# Side-chain choices for a sulfurtransferase minibinder

The binder covered a patch of helices, loops and a short stretch of strand on a sulfurtransferase from Gammaproteobacteria. This surface mixed aromatic and aliphatic side chains with polar and charged ones.

Target sequence: MTNSVFDNTDFQVDCTWLKQHLDDTNLVVLDASMDNPVNKSKDQSCGVIPGTIRFDFSKHIVDVTASSPNTMPSAHVFEDKIQQLGINQDSHLVVYDKQGLFSAARAWFMFKTMGFDNVAILRGGLPAWQQQGFEVVESYAIPTVKGNFKVPQDKQLFVDKHYVLNAINNDDIQIVDARGYGRFSGQEAEPREGMRSGHIPNSLNLHYASLLEQGELLKKATLKQIFNELVPAPREFIFSCGSGVTACILALAAEVAGFDNVKVYDGSWSEWGKDKLLPIDSVSN

Starting sequence of the helical, 84-residue minibinder: MNVGKYMDKLFALRIRILKSRAGEGGNPEAADKLLEIYRREFSKILKNSKNEEEFEEKLYKLMKKYKSKLRKIGVYSDEDDEDE

The two are predicted to dock like this:
């Protein structure tokens, strides 16, 4: 059925809850951290929560044929990759990252777009776990038995550039850009050659970091205030960013705030800014 | 100085005002008034600054001014200065 162990209004669990449930047979803990190895020896010293399985949406659970990084794979590919992680239809997933709340939001949204609701984000991620003095171990768990996970329903919540282009002038849809103001406004040059500076026309800016406090998402009541101030209640949000990762933080925040029609532009600025046929805008000074 | 970094810090100040409006402490009526004044003053700085250096200086002063006012109404604390 669709019964979730998790609170569907918050999509998150506390470290104390996870500590108490680590031995549950149906619980699977996933580390969705992105690889940014400044020093590989530091990764070993950080450790992982006991029993954690690696969830790598950059190199493993990804559409390898796409030109954009981190592109959401097809339902068939996603199903196969999740089965390889030993995940079953009756599994309850807790996702975290090593930054607090960052790439864990994308992993959460990847399951959400495939209709799987038994997934929660660990509030405060690995830093909060360590801050409470809970045990870490040096190595990921390696699944030894393929799981029976099936994609319940491809909801198509990751949208492409054509969907976004058609949404620009739709008064019922609000595009919101999770990047910092400098990149949104066009006042900062893009670091990649061939990338235009600016934003998707008619989009609004809400920097993802504004939704976080010490690695944790702001409270529901505050998130409601933020979205209410941003725009009158649209029928649909489309979140964008640089490459489809931090937009998922906005998607989580919107869901916690009570908005249930949320999409993410997977290609984001890495696709839009490079395609000269797509319109852009900037903030004049 | 990076204009985007200052704008992101101004968003952070706005978030603290919105936390007060959501019931997380302080004087929400006073916070609403400060938010409106802050937006107007920011718009003046953005419109009237001659160059990036003048913009940064005026914005820094604005940020210090509103942090002080937010402390007086209970929506900002010294812990909030740890973002640097």

All structures and binding outcomes described here were computed rather than measured. Each trial modified the baseline, meaning the best design so far. Residues numbered up to 84 are the binder's, and those with higher numbers are the target's.

## 1. Met7→Tyr, Ala30→Glu, Ile73→Leu

Met7, in the binder's first helix, rested against the target's Tyr181, while Ala30 in helix 2 and Ile73 in helix 3 made no lasting contact. The combination was predicted to be deleterious, and the variant could not be placed reliably on the target. A rigid ring may have fitted beside Tyr181 less easily than flexible methionine, although that substitution was not isolated.

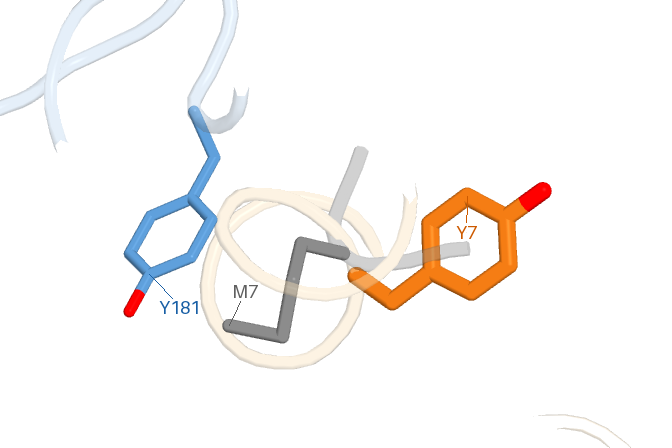
Met7→Tyr beside Tyr181, with the variant laid onto the baseline pose, the old side chain gray, the new one orange and the target's residue blue. In every panel, a dashed line is a polar contact in that particular model; the text follows the consensus of the predictions, so the two can differ.

## 2. Met7→Ser

The methionine against Tyr181 was now replaced alone. The predicted effect was negative, and the binding geometry was again uncertain. Serine was probably too short and polar to cover the ring, so both trials suggested a preference for a long, flexible, nonpolar side chain.

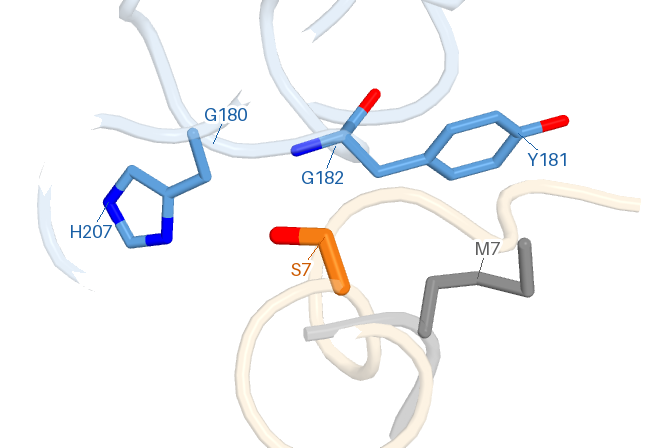
Met7→Ser, superimposed on the baseline pose, with Gly180, Tyr181, Gly182 and His207.

## 3. Phe11→Gln, Ala30→Glu, Phe55→Leu

Phe11 in helix 1 only grazed Asn205 and Ser210, and neither Ala30 nor Phe55 in helix 3 steadily met the target. This set was predicted to be strongly beneficial, and all three substitutions entered the baseline.

Gln11 hydrogen-bonded to the backbone of Asn205 and His207 and lay against Leu206. Elsewhere, Asp8 gained contact with Gly180, and Ala22 exchanged Thr222 for Gln225. An amide can both donate and accept hydrogen bonds, which suits exposed backbone. Since Glu30 and Leu55 remained off the interface, Gln11 was the likeliest contributor, but it was not tested alone.

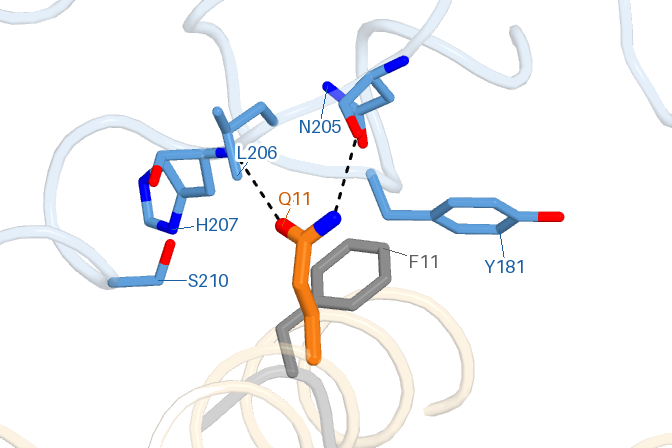
Phe11→Gln among Tyr181, Asn205, Leu206, His207 and Ser210.

## 4. Val3→Asp

Val3, early in helix 1, brushed Gln187. Aspartate was predicted to diminish binding. Its own contact stayed marginal, while Asp8 shifted its packing from His207 to Tyr181 and Arg21 lost a salt bridge to Glu229. The helix may have moved subtly, but the local contacts offered no clear explanation.

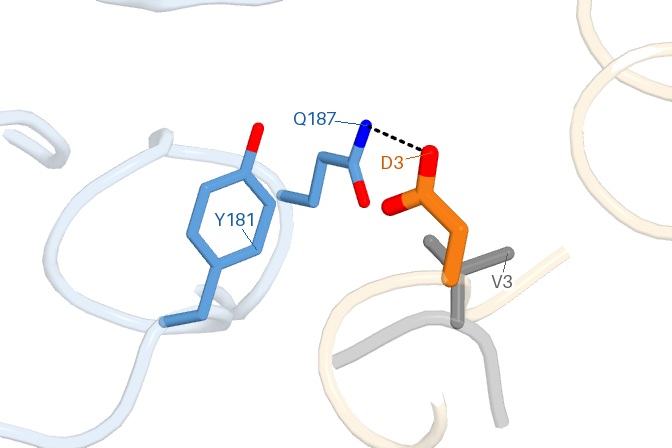
Val3→Asp near Tyr181 and Gln187.

## 5. Gly4→Leu, Ala12→His, Lys19→His

Along helix 1, Gly4 skimmed Tyr181, Gly182 and Gln187, and Ala12 just reached Ser210. Lys19 formed a salt bridge with Glu213 and leaned on Thr222. The predicted effect was strongly negative.

Leu4 pressed against glycine's former neighbours and Glu188, His12 found no steady partner, and His19 hydrogen-bonded to Thr222 but gave up Glu213, which paired with Arg16. Packing of Asp8 with His207 and of Ile15 with Ser210 disappeared. Added bulk at position 4 may have levered the helix away from these contacts.

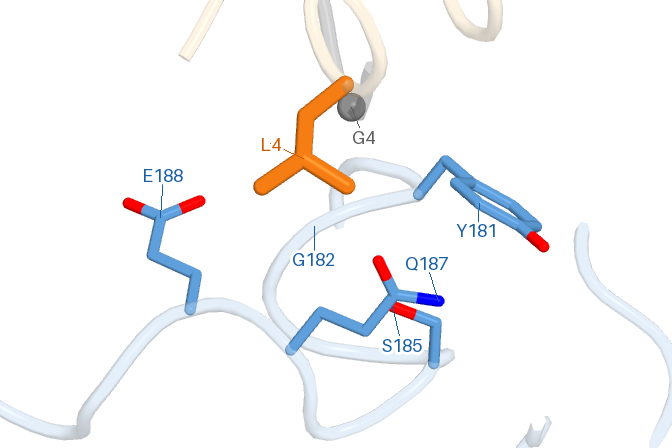
Gly4→Leu with Tyr181, Gly182, Ser185, Gln187 and Glu188.

## 6. Arg16→Met, Leu18→Tyr, Glu24→Ala

In helix 1, Arg16 hydrogen-bonded to the Leu212 backbone, and Leu18 nestled among Gln225, Ile226 and Glu229. Glu24, in the following loop, contacted Lys219 and hydrogen-bonded to Thr222. Together the substitutions were predicted to diminish binding greatly.

Tyr18 kept leucine's partners and added a hydrogen bond to Glu229, but Met16 and Ala24 disengaged. Lys19 also left Thr222, and Arg21 lost its polar links to Gln225 and Glu229. These losses probably outweighed the new bond.

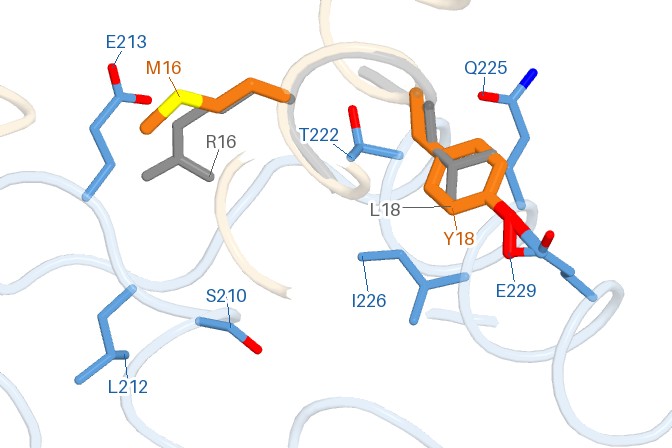
Leu18→Tyr and Arg16→Met with Leu212, Glu213, Gln225, Ile226 and Glu229.

## 7. Ile15→Lys

Ile15, midway along helix 1, sat against Ser210 and Ile226. Lysine was predicted to be highly deleterious, and no dependable binding arrangement emerged. Burying a charge against nonpolar Ile226 would cost it favourable contact with water, a likely reason for the result.

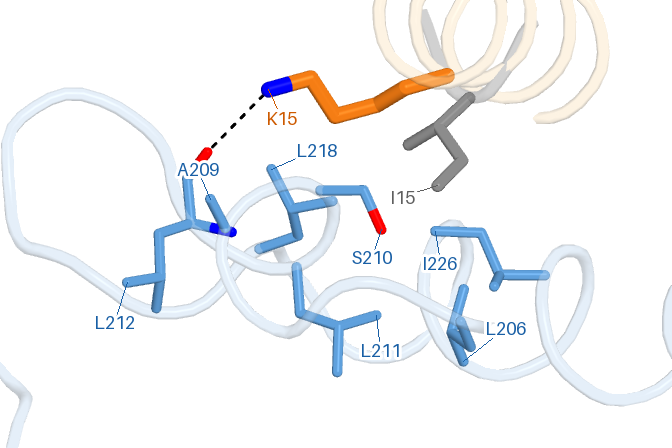
Ile15→Lys amid Leu206, Ser210, Leu211, Leu218 and Ile226.

## 8. Met7→Val, Ile15→Leu, Arg21→His

Met7 covered Tyr181, and Ile15 met Ser210 and Ile226. Arg21, late in helix 1, lay along and hydrogen-bonded to Gln225 while pairing with Glu229. A large negative effect was predicted. The complex was too uncertain to assign contacts. Valine and histidine shortened the reach at their positions and leucine moved a branch point, so any of them could have spoiled the fit.

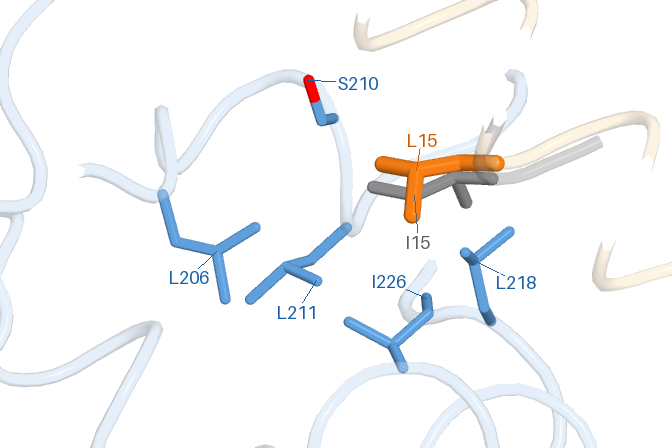
Ile15→Leu with Leu206, Ser210, Leu211, Leu218 and Ile226.

## 9. Arg16→Asn, Leu18→Tyr, Ala22→Tyr

Arg16 bonded to the Leu212 backbone, while Leu18 and Ala22 faced the target helix bearing Ala221, Gln225, Ile226 and Glu229. This trial was predicted to be strongly deleterious, leaving the binder's placement unresolved. The tyrosines may have crowded the closely spaced helices, and asparagine may have fallen short of Leu212.

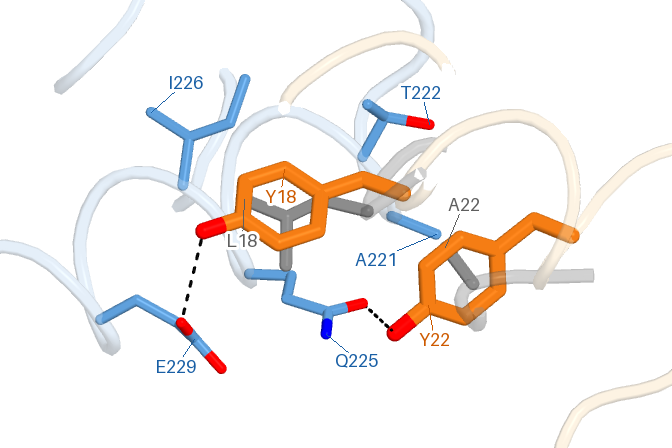
Leu18→Tyr and Ala22→Tyr opposite Ala221, Thr222, Gln225, Ile226 and Glu229.

## 10. Asp8→Asn, Ala12→Leu, Glu79→Ile

Asp8 in helix 1 touched Gly180 and His207 and hydrogen-bonded to the Tyr181 backbone. Ala12 grazed Ser210, and Glu79 in helix 4 hydrogen-bonded to Gln214. The set was predicted to be neutral and was not carried forward.

Asn8 kept Gly180 and the backbone bond but lost His207. Leu12 settled against Ser210, Ile79 met Gln214, and Arg16 gained a salt bridge to Glu213. Gains and losses apparently balanced.

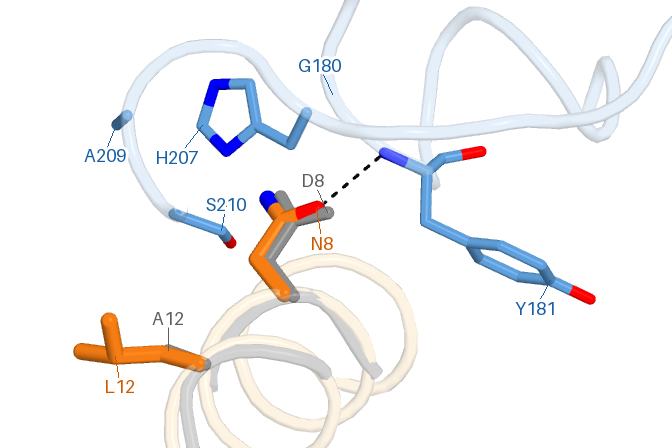
Asp8→Asn and Ala12→Leu with Gly180, Tyr181, His207, Ala209 and Ser210.

## 11. Arg16→His

Arg16, the partner of the Leu212 backbone, was substituted alone. Histidine was predicted to diminish binding. It made only glancing contact with Glu213, suggesting that the backbone hydrogen bond depended on a long side chain ending in a donor.

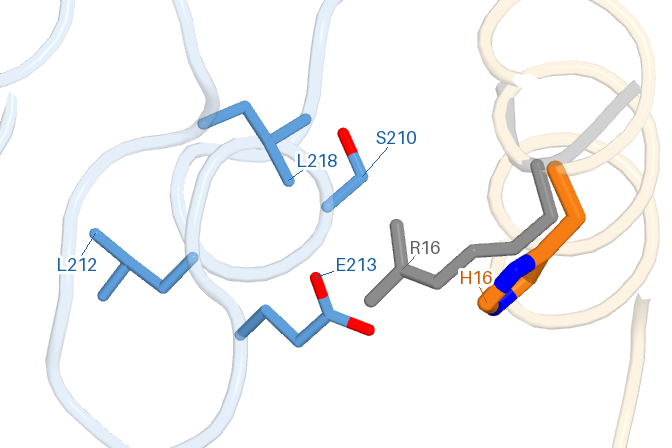
Arg16→His near Ser210, Leu212, Glu213 and Leu218.

## 12. Ala12→Leu, Lys19→Arg, Glu24→Val

Ala12 lay near Ser210, Lys19 engaged Glu213 and Thr222, and Glu24 met Lys219 and Thr222. The predicted effect was negative. Leu12 contacted Ser210 as in trial 10, and Arg19 preserved lysine's interactions, but Val24 merely brushed Thr222. Losing the loop's hydrogen bond and packing was the most plausible cause.

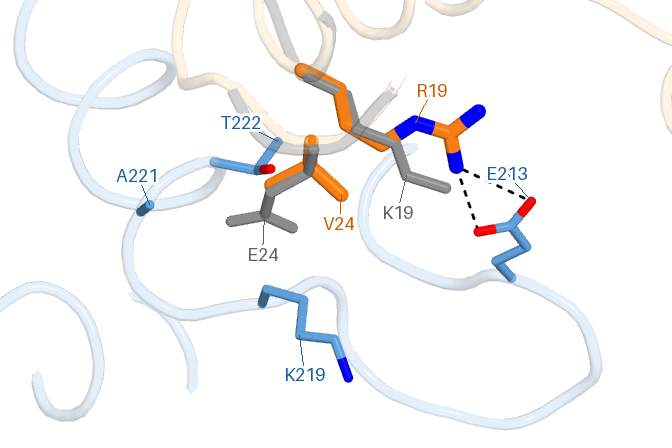
Lys19→Arg and Glu24→Val with Glu213, Lys219, Ala221 and Thr222.

## 13. Arg14→Lys

Arg14 in helix 1 formed a salt bridge with Glu229. Lysine was predicted to boost binding and joined the baseline. Lys14 kept the bridge and also lay against Glu229, while Arg21 lost its own bridge to that residue. The slimmer lysine may have fitted the glutamate more closely.

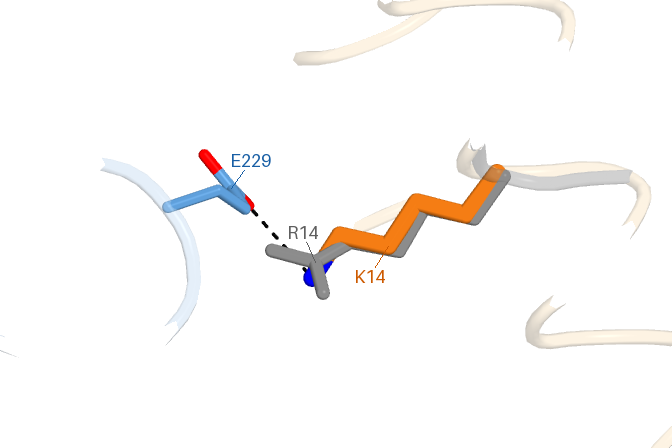
Arg14→Lys beside Glu229.

## 14. Lys14→Asn, Arg21→Ser, Glu52→Phe

Lys14 paired with Glu229, Arg21 hydrogen-bonded to Gln225, and Glu52 in helix 3 skimmed Gln187 and Asn285. The substitutions were predicted to diminish binding sharply.

Asn14 offered Glu229 only a hydrogen bond, Ser21 retained Gln225, and Phe52 spread across Gln187, Ser284 and Asn285. Val3 and Arg39 gained packing, but Leu18 parted from Glu229 and Ala22 from Gln225. The additions probably could not replace the charge pair and close helix contact.

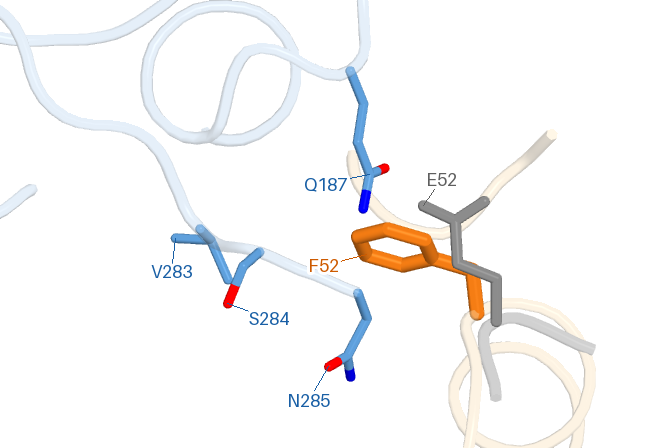
Glu52→Phe with Gln187, Val283, Ser284 and Asn285.

## 15. Gln11→Val, Lys14→His, Ile15→Val

Gln11 bonded to the backbone on either side of Leu206, Lys14 paired with Glu229, and Ile15 touched Ser210 and Ile226. The combination was predicted to be highly deleterious. Val11 only grazed Ser210, His14 replaced the salt bridge with a hydrogen bond, and Val15 retained just Ile226. Each loss could have contributed.

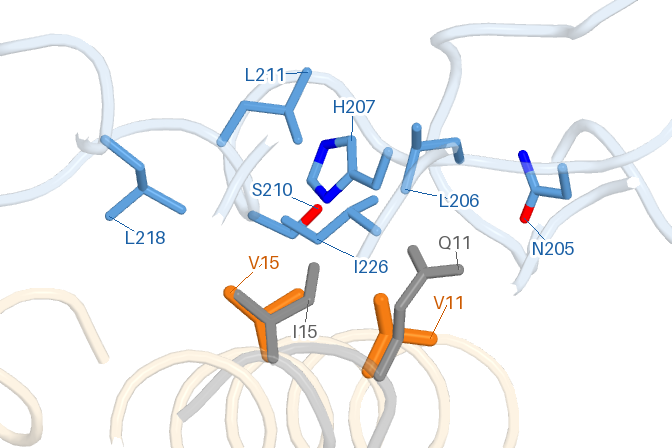
Ile15→Val and Gln11→Val with Asn205, Leu206, His207, Ser210 and Ile226.

## 16. Glu52→Gln

Glu52 lay at the fringe of the interface, near Gln187 and Asn285. Glutamine was predicted to be neutral, and the baseline was retained. Its contacts were equally faint, suggesting that the charge mattered little here.

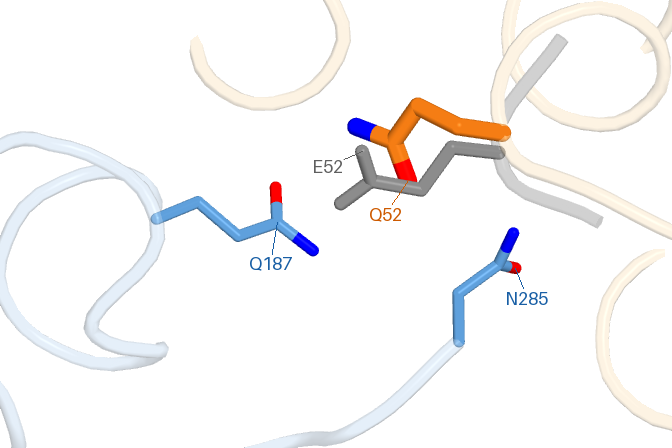
Glu52→Gln near Gln187 and Asn285.

## The best design and the target's preferences

The best design came from trial 13 and carried Phe11→Gln, Arg14→Lys, Ala30→Glu and Phe55→Leu. Relative to the start, their predicted effect was strongly positive, and the interface was modelled with confidence.

Final sequence: MNVGKYMDKLQALKIRILKSRAGEGGNPEEADKLLEIYRREFSKILKNSKNEEELEEKLYKLMKKYKSKLRKIGVYSDEDDEDE

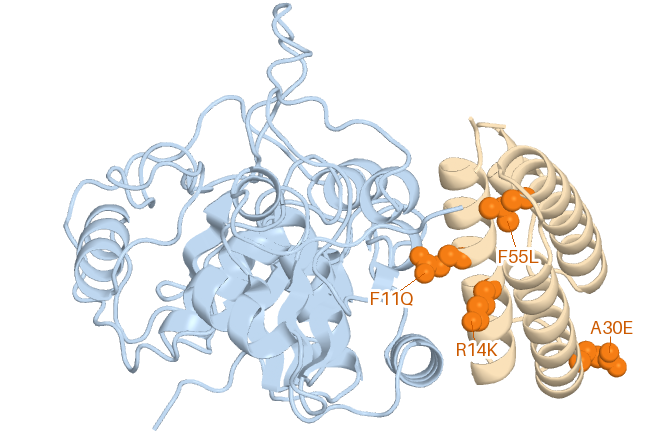
The final complex, with the target pale blue, the binder pale orange and side chains differing from the start as orange spheres.

The predictions favoured an interface carried mainly by helix 1. Its nonpolar contacts came from flexible Met7 on Tyr181, branched Ile15 and Leu18 around Ile226, and small Ala22 beside Ala221. Exposed target backbone suited hydrogen-bonding groups: glutamine at 11, arginine at 16, and aspartate or perhaps asparagine at 8. The target's Glu229 and Glu213 suited positive charges, with lysine preferred at 14, Arg39 assisting from helix 2, and Lys19 facing Glu213. Arg21 and Glu24 added hydrogen bonds to Gln225 and Thr222.

The predictions disfavoured serine at 7, lysine at 15, histidine at 16 and aspartate at 3. Less directly, the combined trials argued against bulk at 4 or 22, nonpolar residues at 11 or 24, and removing the charge at 14.